Student: What surface does this 89-residue minibinder cover on its target, a DUF3077 domain-containing protein from Pseudomonas?

The target sequence is MNKIVPDPPRAIFGKTAMVAFGHCKAGHTPMFTVRAEIDTEDALVHASLLIKGIYDTLQQLTEFAEDVPKNGLLFSSLYSAEMAKGLVDAVIDGIEMGRLRVSAQ

The starting binder is SSSIRVILMALKLSLSFFKVLGVSDEKRKEFVEEFKEAGGSPEAFMKLAEKVVKEVVEERRKKKEEEGKIEALEEVINHFLQILKIFLD

Modelled complex:
């Protein structure tokens, strides 16, 4: 009984590495991580959506600056920026880890 | 150093935000050309972006807009610059 079934193709070079972000002043421990093994395309789609959210928020604040309480919206935009950068860095680190594994073979 | 993809995110956001601020098509094209001529570095990006937004504030003060509106805009601009620093770090 020796049926060998090839594994489905894996996009090893198309997966995220783990990236931590959201450093707290007191502890140096990041509050958030991008999980490893997320499909690169999914991670980049979400980074793009976060950037669109940042733009829309900045646009609203610029157009209605005196009429809108700003603190929550501004901090939400900063966190969105950290998340978007974290997703892109996780994709880049995933590519670099894939290159290192190939080189070591 | 910053990846090209993170720099492109910063560029897309900045050009869109400059349009919201009323920066002309010509000035936005000049920003892109000056960034390329400076070698496309994060430091050049930040310096050029700061120049653009400083000029916006100066123009609104020359037009004698209400100081409360200008101060509110400066708060948004300062956050925009903080977002760029996150991307480019």
């Amino acid at each position: 009984m020796n049926k060998i079934v090839p594994d489905p193709p894996r996009a090893i070079f198309g997966k995220t590495a783990m990236v931590a972000f959201g450093h707290c002043k007191a502890g140096h421990t990041p509050m958030f991580t991008v999980r490893a093994e997320i499909d690169t395309e999914d991670a980049l789609v979400h980074a793009s959506l976060l950037i669109k959210g940042i733009y829309d928020t900045l646009q609203q604040l610029t157009e209605f600056a005196e009429d809108v309480p700003k603190n929550g919206l501004l901090f939400s935009s900063l966190y969105s920026a950290e998340m978007a950068k974290g997703l892109v860095d996780a994709v880049i680190d995933g590519i670099e880890m894939g290159r290192l594994r190939v080189s070591a073979q | 150093s910053s990846s090209i993809r993170v720099i492109l995110m910063a560029l897309k956001l900045s050009l869109s935000f400059f349009k919201v601020l009323g920066v002309s098509d010509e000035k936005r094209k000049e920003f892109v050309e000056e960034f390329k001529e400076a070698g496309g570095s994060p430091e050049a990006f930040m310096k050029l972006a700061e120049k653009v937004v400083k000029e916006v504030v100066e123009e609104r003060r020359k037009k004698k807009e209400e100081e409360g509106k200008i101060e509110a805009l400066e708060e948004v601009i300062n956050h925009f610059l903080q977002i760029l620093k996150i991307f480019l770090d």

Tutor: A mostly helical surface, rich in nonpolar side chains with some polar and charged ones among them. The binder lays helices 1 and 4 against it. Every structure and effect on binding here comes from computation, not experiment.

Student: Does the binder mutation S16G push affinity up or down?

Tutor: Up, by prediction. Ser16 in helix 1 rests against target Tyr55, whereas glycine hardly reaches it. Removing the side chain may give that ring room. This becomes the current lead.

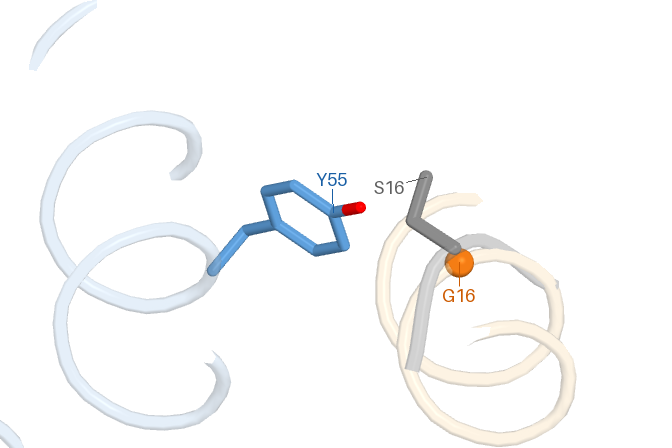
S16G beside target Tyr55, with the old side chain gray, the new orange and target residues blue. Only one of the repeated predictions is pictured each time, with dashes for its possible hydrogen bonds; a bond that most other predictions lack is treated as absent in the text.

Student: Sort F87A into one of three bins: stronger binder, weaker binder, or no change.

Tutor: Much weaker, as modelled. Phe87 in helix 4 sits against target Ala81, and with alanine no reliable bound arrangement emerges. The position probably needs more nonpolar bulk than a methyl group.

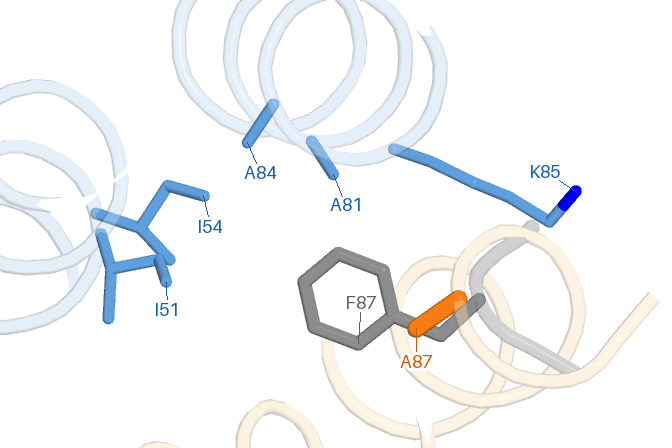
F87A with target Ile51, Ile54 and Ala81.

Student: Is F87W/D89E predicted to be a better binder than the current lead?

Tutor: No, predicted worse. Trp87 meets target Ile54, Ala81 and Lys85 and hydrogen-bonds to the Ala81 backbone, while the binder's terminal residue 89 loses its faint contact with Lys85. Elsewhere, helix 4 loses contacts with target Leu74, Ser77 and Leu78, so the larger ring may displace it.

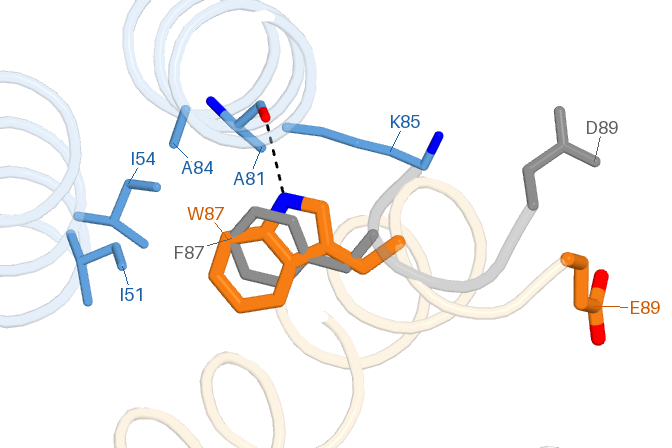
F87W/D89E with target Ile54, Ala81 and Lys85.

Student: Does K69R/D89Q make the binder stick better?

Tutor: No, predicted binding worsens. Arg69 in helix 4 still lies against target Glu66 and adds a backbone hydrogen bond, while Gln89 grazes target Lys85 as aspartate does. These contacts don't explain the loss.

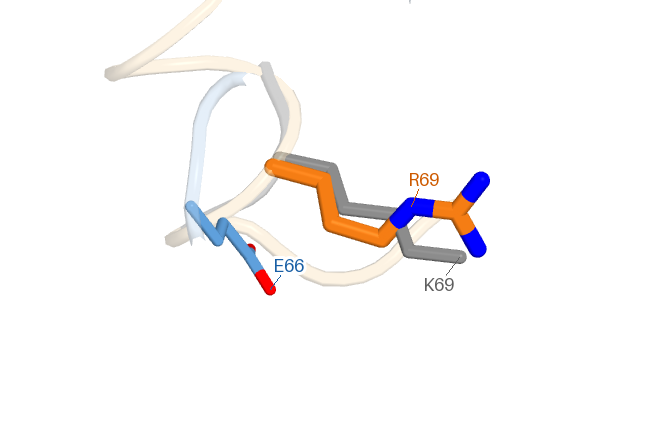
K69R beside target Glu66.

Student: True or false: G16A/E37K strengthens binding.

Tutor: False; computed binding gets weaker. Ala16 restores packing against target Tyr55, and binder position 37, in helix 2, has no lasting contact either way. That fits a preference for glycine at 16, though the charge reversal could contribute.

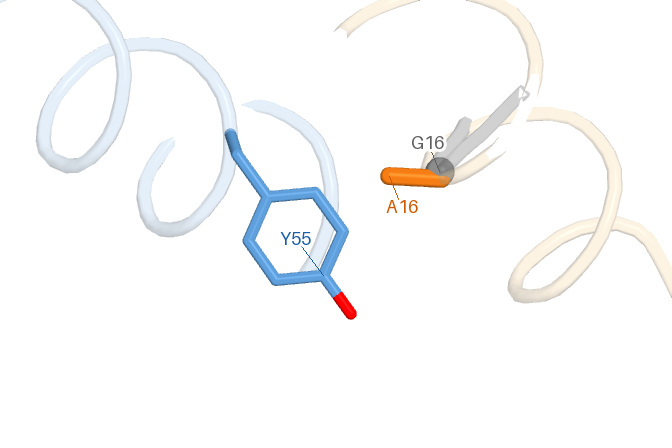
G16A beside target Tyr55.

Student: Which way does A72L move affinity?

Tutor: Down, in the prediction. Alanine and leucine at this helix 4 position both touch Ala65 in a target loop. The extra bulk finds no new partner and may fit awkwardly.

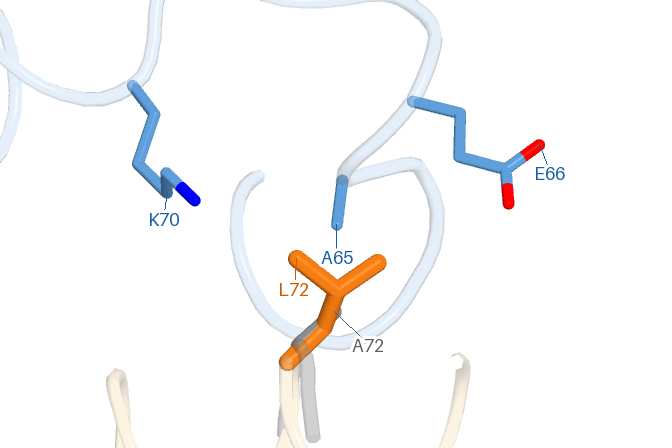
A72L with target Ala65, Glu66 and Lys70.

Student: Where does V20A/K69E belong: stronger, weaker, or unchanged?

Tutor: Weaker, as computed. Val20 in helix 1 spans target Tyr55, Gln59 and Thr62, but alanine keeps only Gln59. Glu69 gains a backbone hydrogen bond to target Glu66 while bringing two negative charges together. Lost packing, repulsion or both could be responsible.

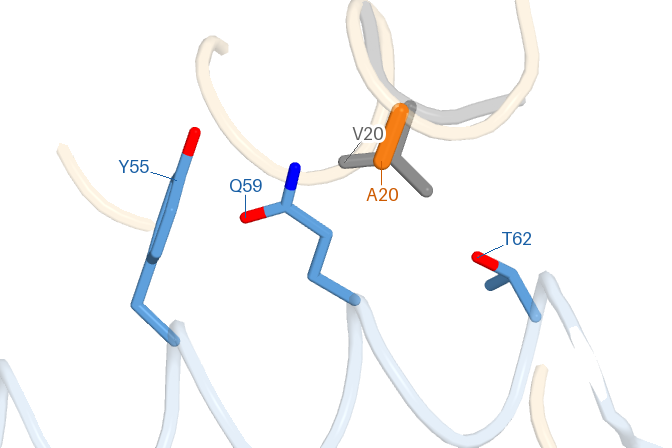
V20A with target Tyr55, Gln59 and Thr62.

Student: Is R5L/F87L expected to be the better binder?

Tutor: Yes, predicted better. In helix 1, Arg5 only skims target Val88 and Ile92, while leucine settles against both. Leu87 keeps target Ala81 and adds Ile51, although helix 4 sheds some other contacts. Both leucines plausibly suit these aliphatic partners, but neither can take sole credit. Both join S16G in the current lead.

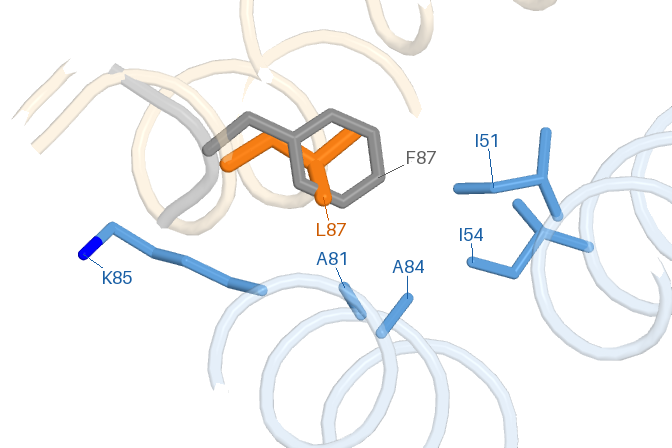
F87L with target Ile51, Ile54 and Ala81.

Student: Would L13F/I83L make the binder hold on more tightly?

Tutor: No, modelled binding is far worse. At position 13 in helix 1, phenylalanine keeps target Ile54 but trades Tyr55 for Ile51 and Leu58. At 83 in helix 4, leucine trades target Ile54 for Leu78. Binder Leu5 and Val6 both lose target Val88, suggesting that reshaping these central side chains shifts the wider fit.

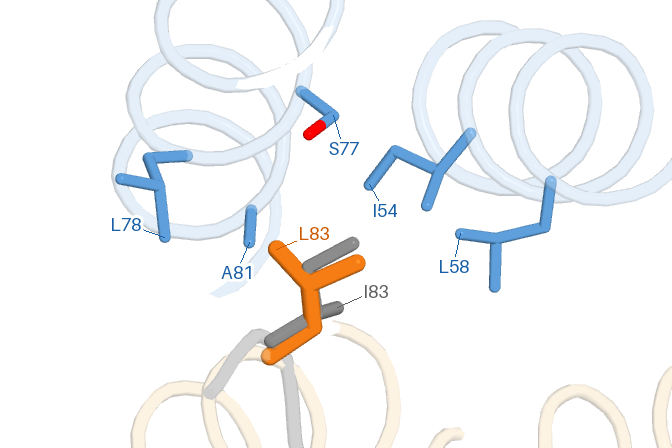
I83L with target Ile54, Leu58 and Leu78.

Student: True or false: L13F/V20I improves binding.

Tutor: False; it is predicted to weaken. Phe13 keeps target Ile54 and Tyr55 and adds Ile51 and Leu58, while Ile20 has the same partners as valine. Binder Val6 again loses target Val88. Phe13 is common to both setbacks, so its ring may be too bulky, though it is never tried alone.

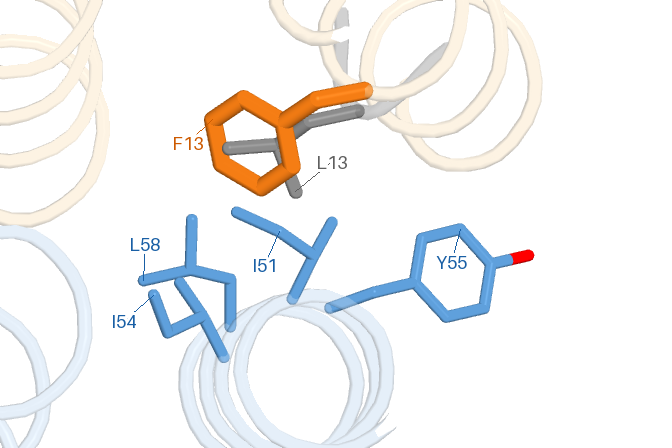
L13F with target Ile51, Ile54, Tyr55 and Leu58.

Student: Does S3D/D89E send affinity up or down?

Tutor: Neither direction, the predictions suggest. Asp3 in helix 1 gives up serine's contact with target Ile92, and Glu89 loses the backbone hydrogen bond that Asp89 makes to target Lys85 in the current lead. These contacts near the binder's ends seem dispensable. Neither mutation is kept.

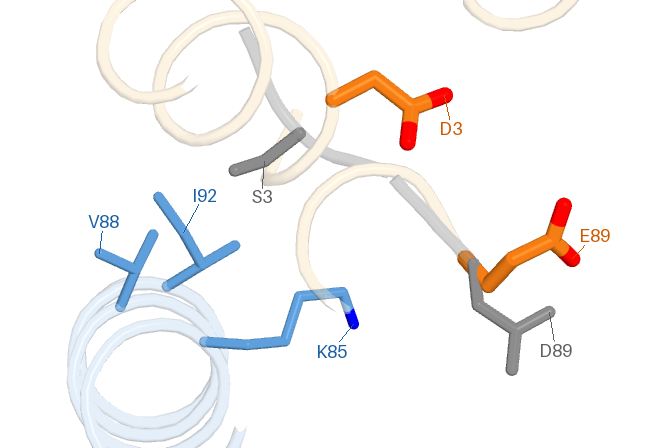
S3D/D89E with target Lys85, Val88 and Ile92.

Student: How would you sort A72S/H79L: stronger, weaker, or no change?

Tutor: Stronger, by prediction. His79 in helix 4 leans only on target Leu74, whereas leucine also reaches Leu58, Ser77 and Leu78. Ser72, like alanine in the current lead, only brushes the target around Ala65. A nonpolar side chain in a leucine-rich patch is the likelier explanation, but the trial doesn't separate the two. Both are carried forward.

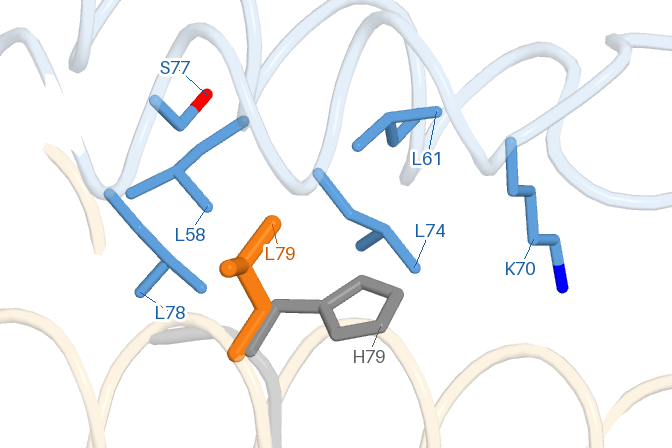
H79L with target Leu58, Leu74, Ser77 and Leu78.

Student: Is the L5T/M9N variant predicted to bind better?

Tutor: No, predicted far worse. Thr5 keeps target Val88 but loses Ile92. Met9 in helix 1 covers target Ile51, Ala84 and Val88, while asparagine scarcely reaches Val88. Shorter, more polar side chains probably leave this hydrophobic patch poorly covered.

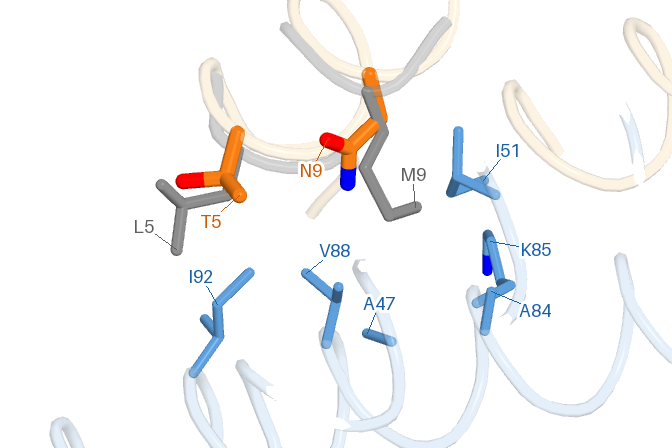
L5T/M9N with target Ile51, Ala84, Val88 and Ile92.

Student: Does L79F help the binder stick?

Tutor: No, computed binding stays roughly where it is. Phe79 retains target Leu74 and Leu78, exchanging Leu58 and Ser77 for Phe75. One set of largely nonpolar contacts apparently substitutes for another. The current lead keeps Leu79.

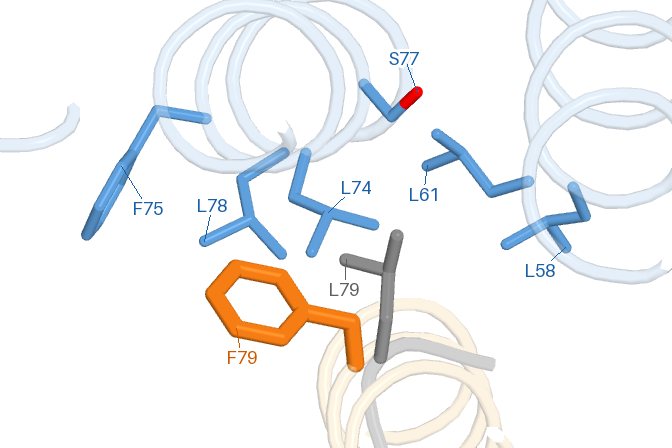
L79F with target Leu74, Phe75 and Leu78.

Student: True or false: K12S/L79M strengthens binding.

Tutor: False; predicted binding is essentially unchanged. Position 12 in helix 1 has no stable target contact before or after. Met79 keeps target Leu58 and Leu74 and swaps Ser77 and Leu78 for Leu61 and Lys70. This patch seems to accept several hydrophobic shapes, and the current lead stands.

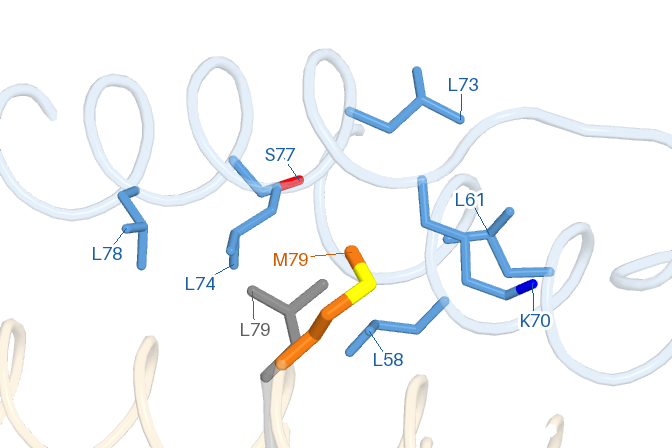
L79M with target Leu58, Leu61, Lys70 and Leu74.

Student: Does affinity rise or fall with V20A/L87Y?

Tutor: It falls sharply, as modelled. Ala20 loses target Tyr55 and only grazes Gln59 and Thr62. Tyr87 keeps target Ala81 but loses Ile51. Its larger, hydroxyl-bearing ring may suit that nonpolar spot poorly, though V20A also appears in an earlier setback and may share the blame.

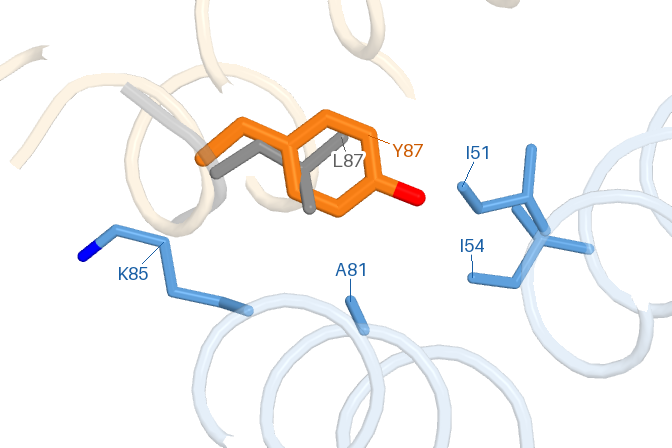
L87Y with target Ile51, Ile54 and Ala81.

Student: Which bin takes F17K/L79M: stronger, weaker, or no change?

Tutor: Far weaker, by prediction. Phe17 in helix 1 and Leu79 both meet target Leu58 in the current lead, but this variant cannot be placed reliably on the target. Since L79M is tolerated alongside K12S, the likely cause is lysine's charge in a hydrophobic site.

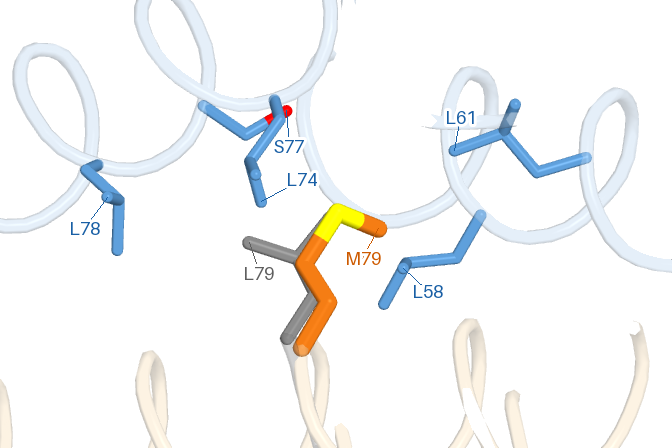
L79M with target Leu58, Leu74 and Leu78.

Student: Which design is best overall?

Tutor: The one carrying R5L/S16G/A72S/H79L/F87L. It is predicted to bind far better than the start, with a confidently modelled interface.

Its sequence is SSSILVILMALKLSLGFFKVLGVSDEKRKEFVEEFKEAGGSPEAFMKLAEKVVKEVVEERRKKKEEEGKIESLEEVINLFLQILKILLD

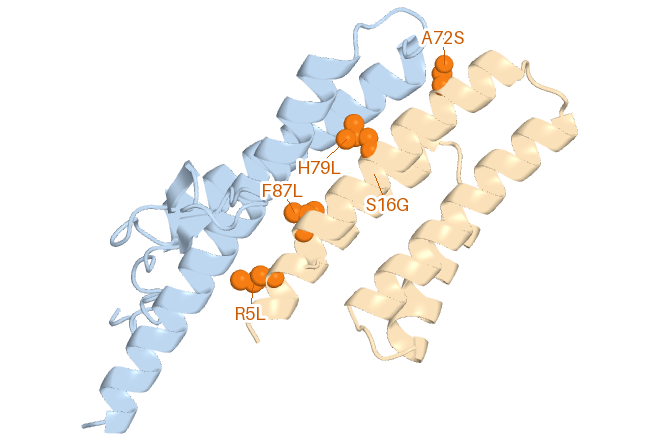
The final complex, with the target pale blue, the binder pale orange and side chains that differ from the start as orange spheres.

Student: What does this target want from a binder?

Tutor: The predictions favor two helices presenting well-fitted hydrophobic side chains. On helix 1, Leu5, Val6 and Met9 cover the patch around target Val88. Binder Leu13 meets target Ile51, Ile54 and Tyr55, while binder Phe17 covers target Leu58 and binder Val20 reaches target Tyr55, Gln59 and Thr62. Glycine is preferred at binder position 16.

On helix 4, position 79 takes leucine, phenylalanine or methionine against target Leu74 and its neighbours. Binder Ile83 and Leu87 suit the area around target Ala81, and binder position 72 seems best kept small. Binder Val76, Phe80 and Ile86 add packing, and binder Glu75 forms a salt bridge with target Lys70, though no trial tests these four.

The predictions argue against polar or charged replacements at binder positions 5, 9 and 17, alanine at 20 or 87, phenylalanine at 13, and tryptophan or tyrosine at 87. Most of those warnings rest on paired mutations, so they are inferences. Extra contacts at one residue are no guarantee either: the favored side chains seem to fill their own patch without disturbing the overall fit.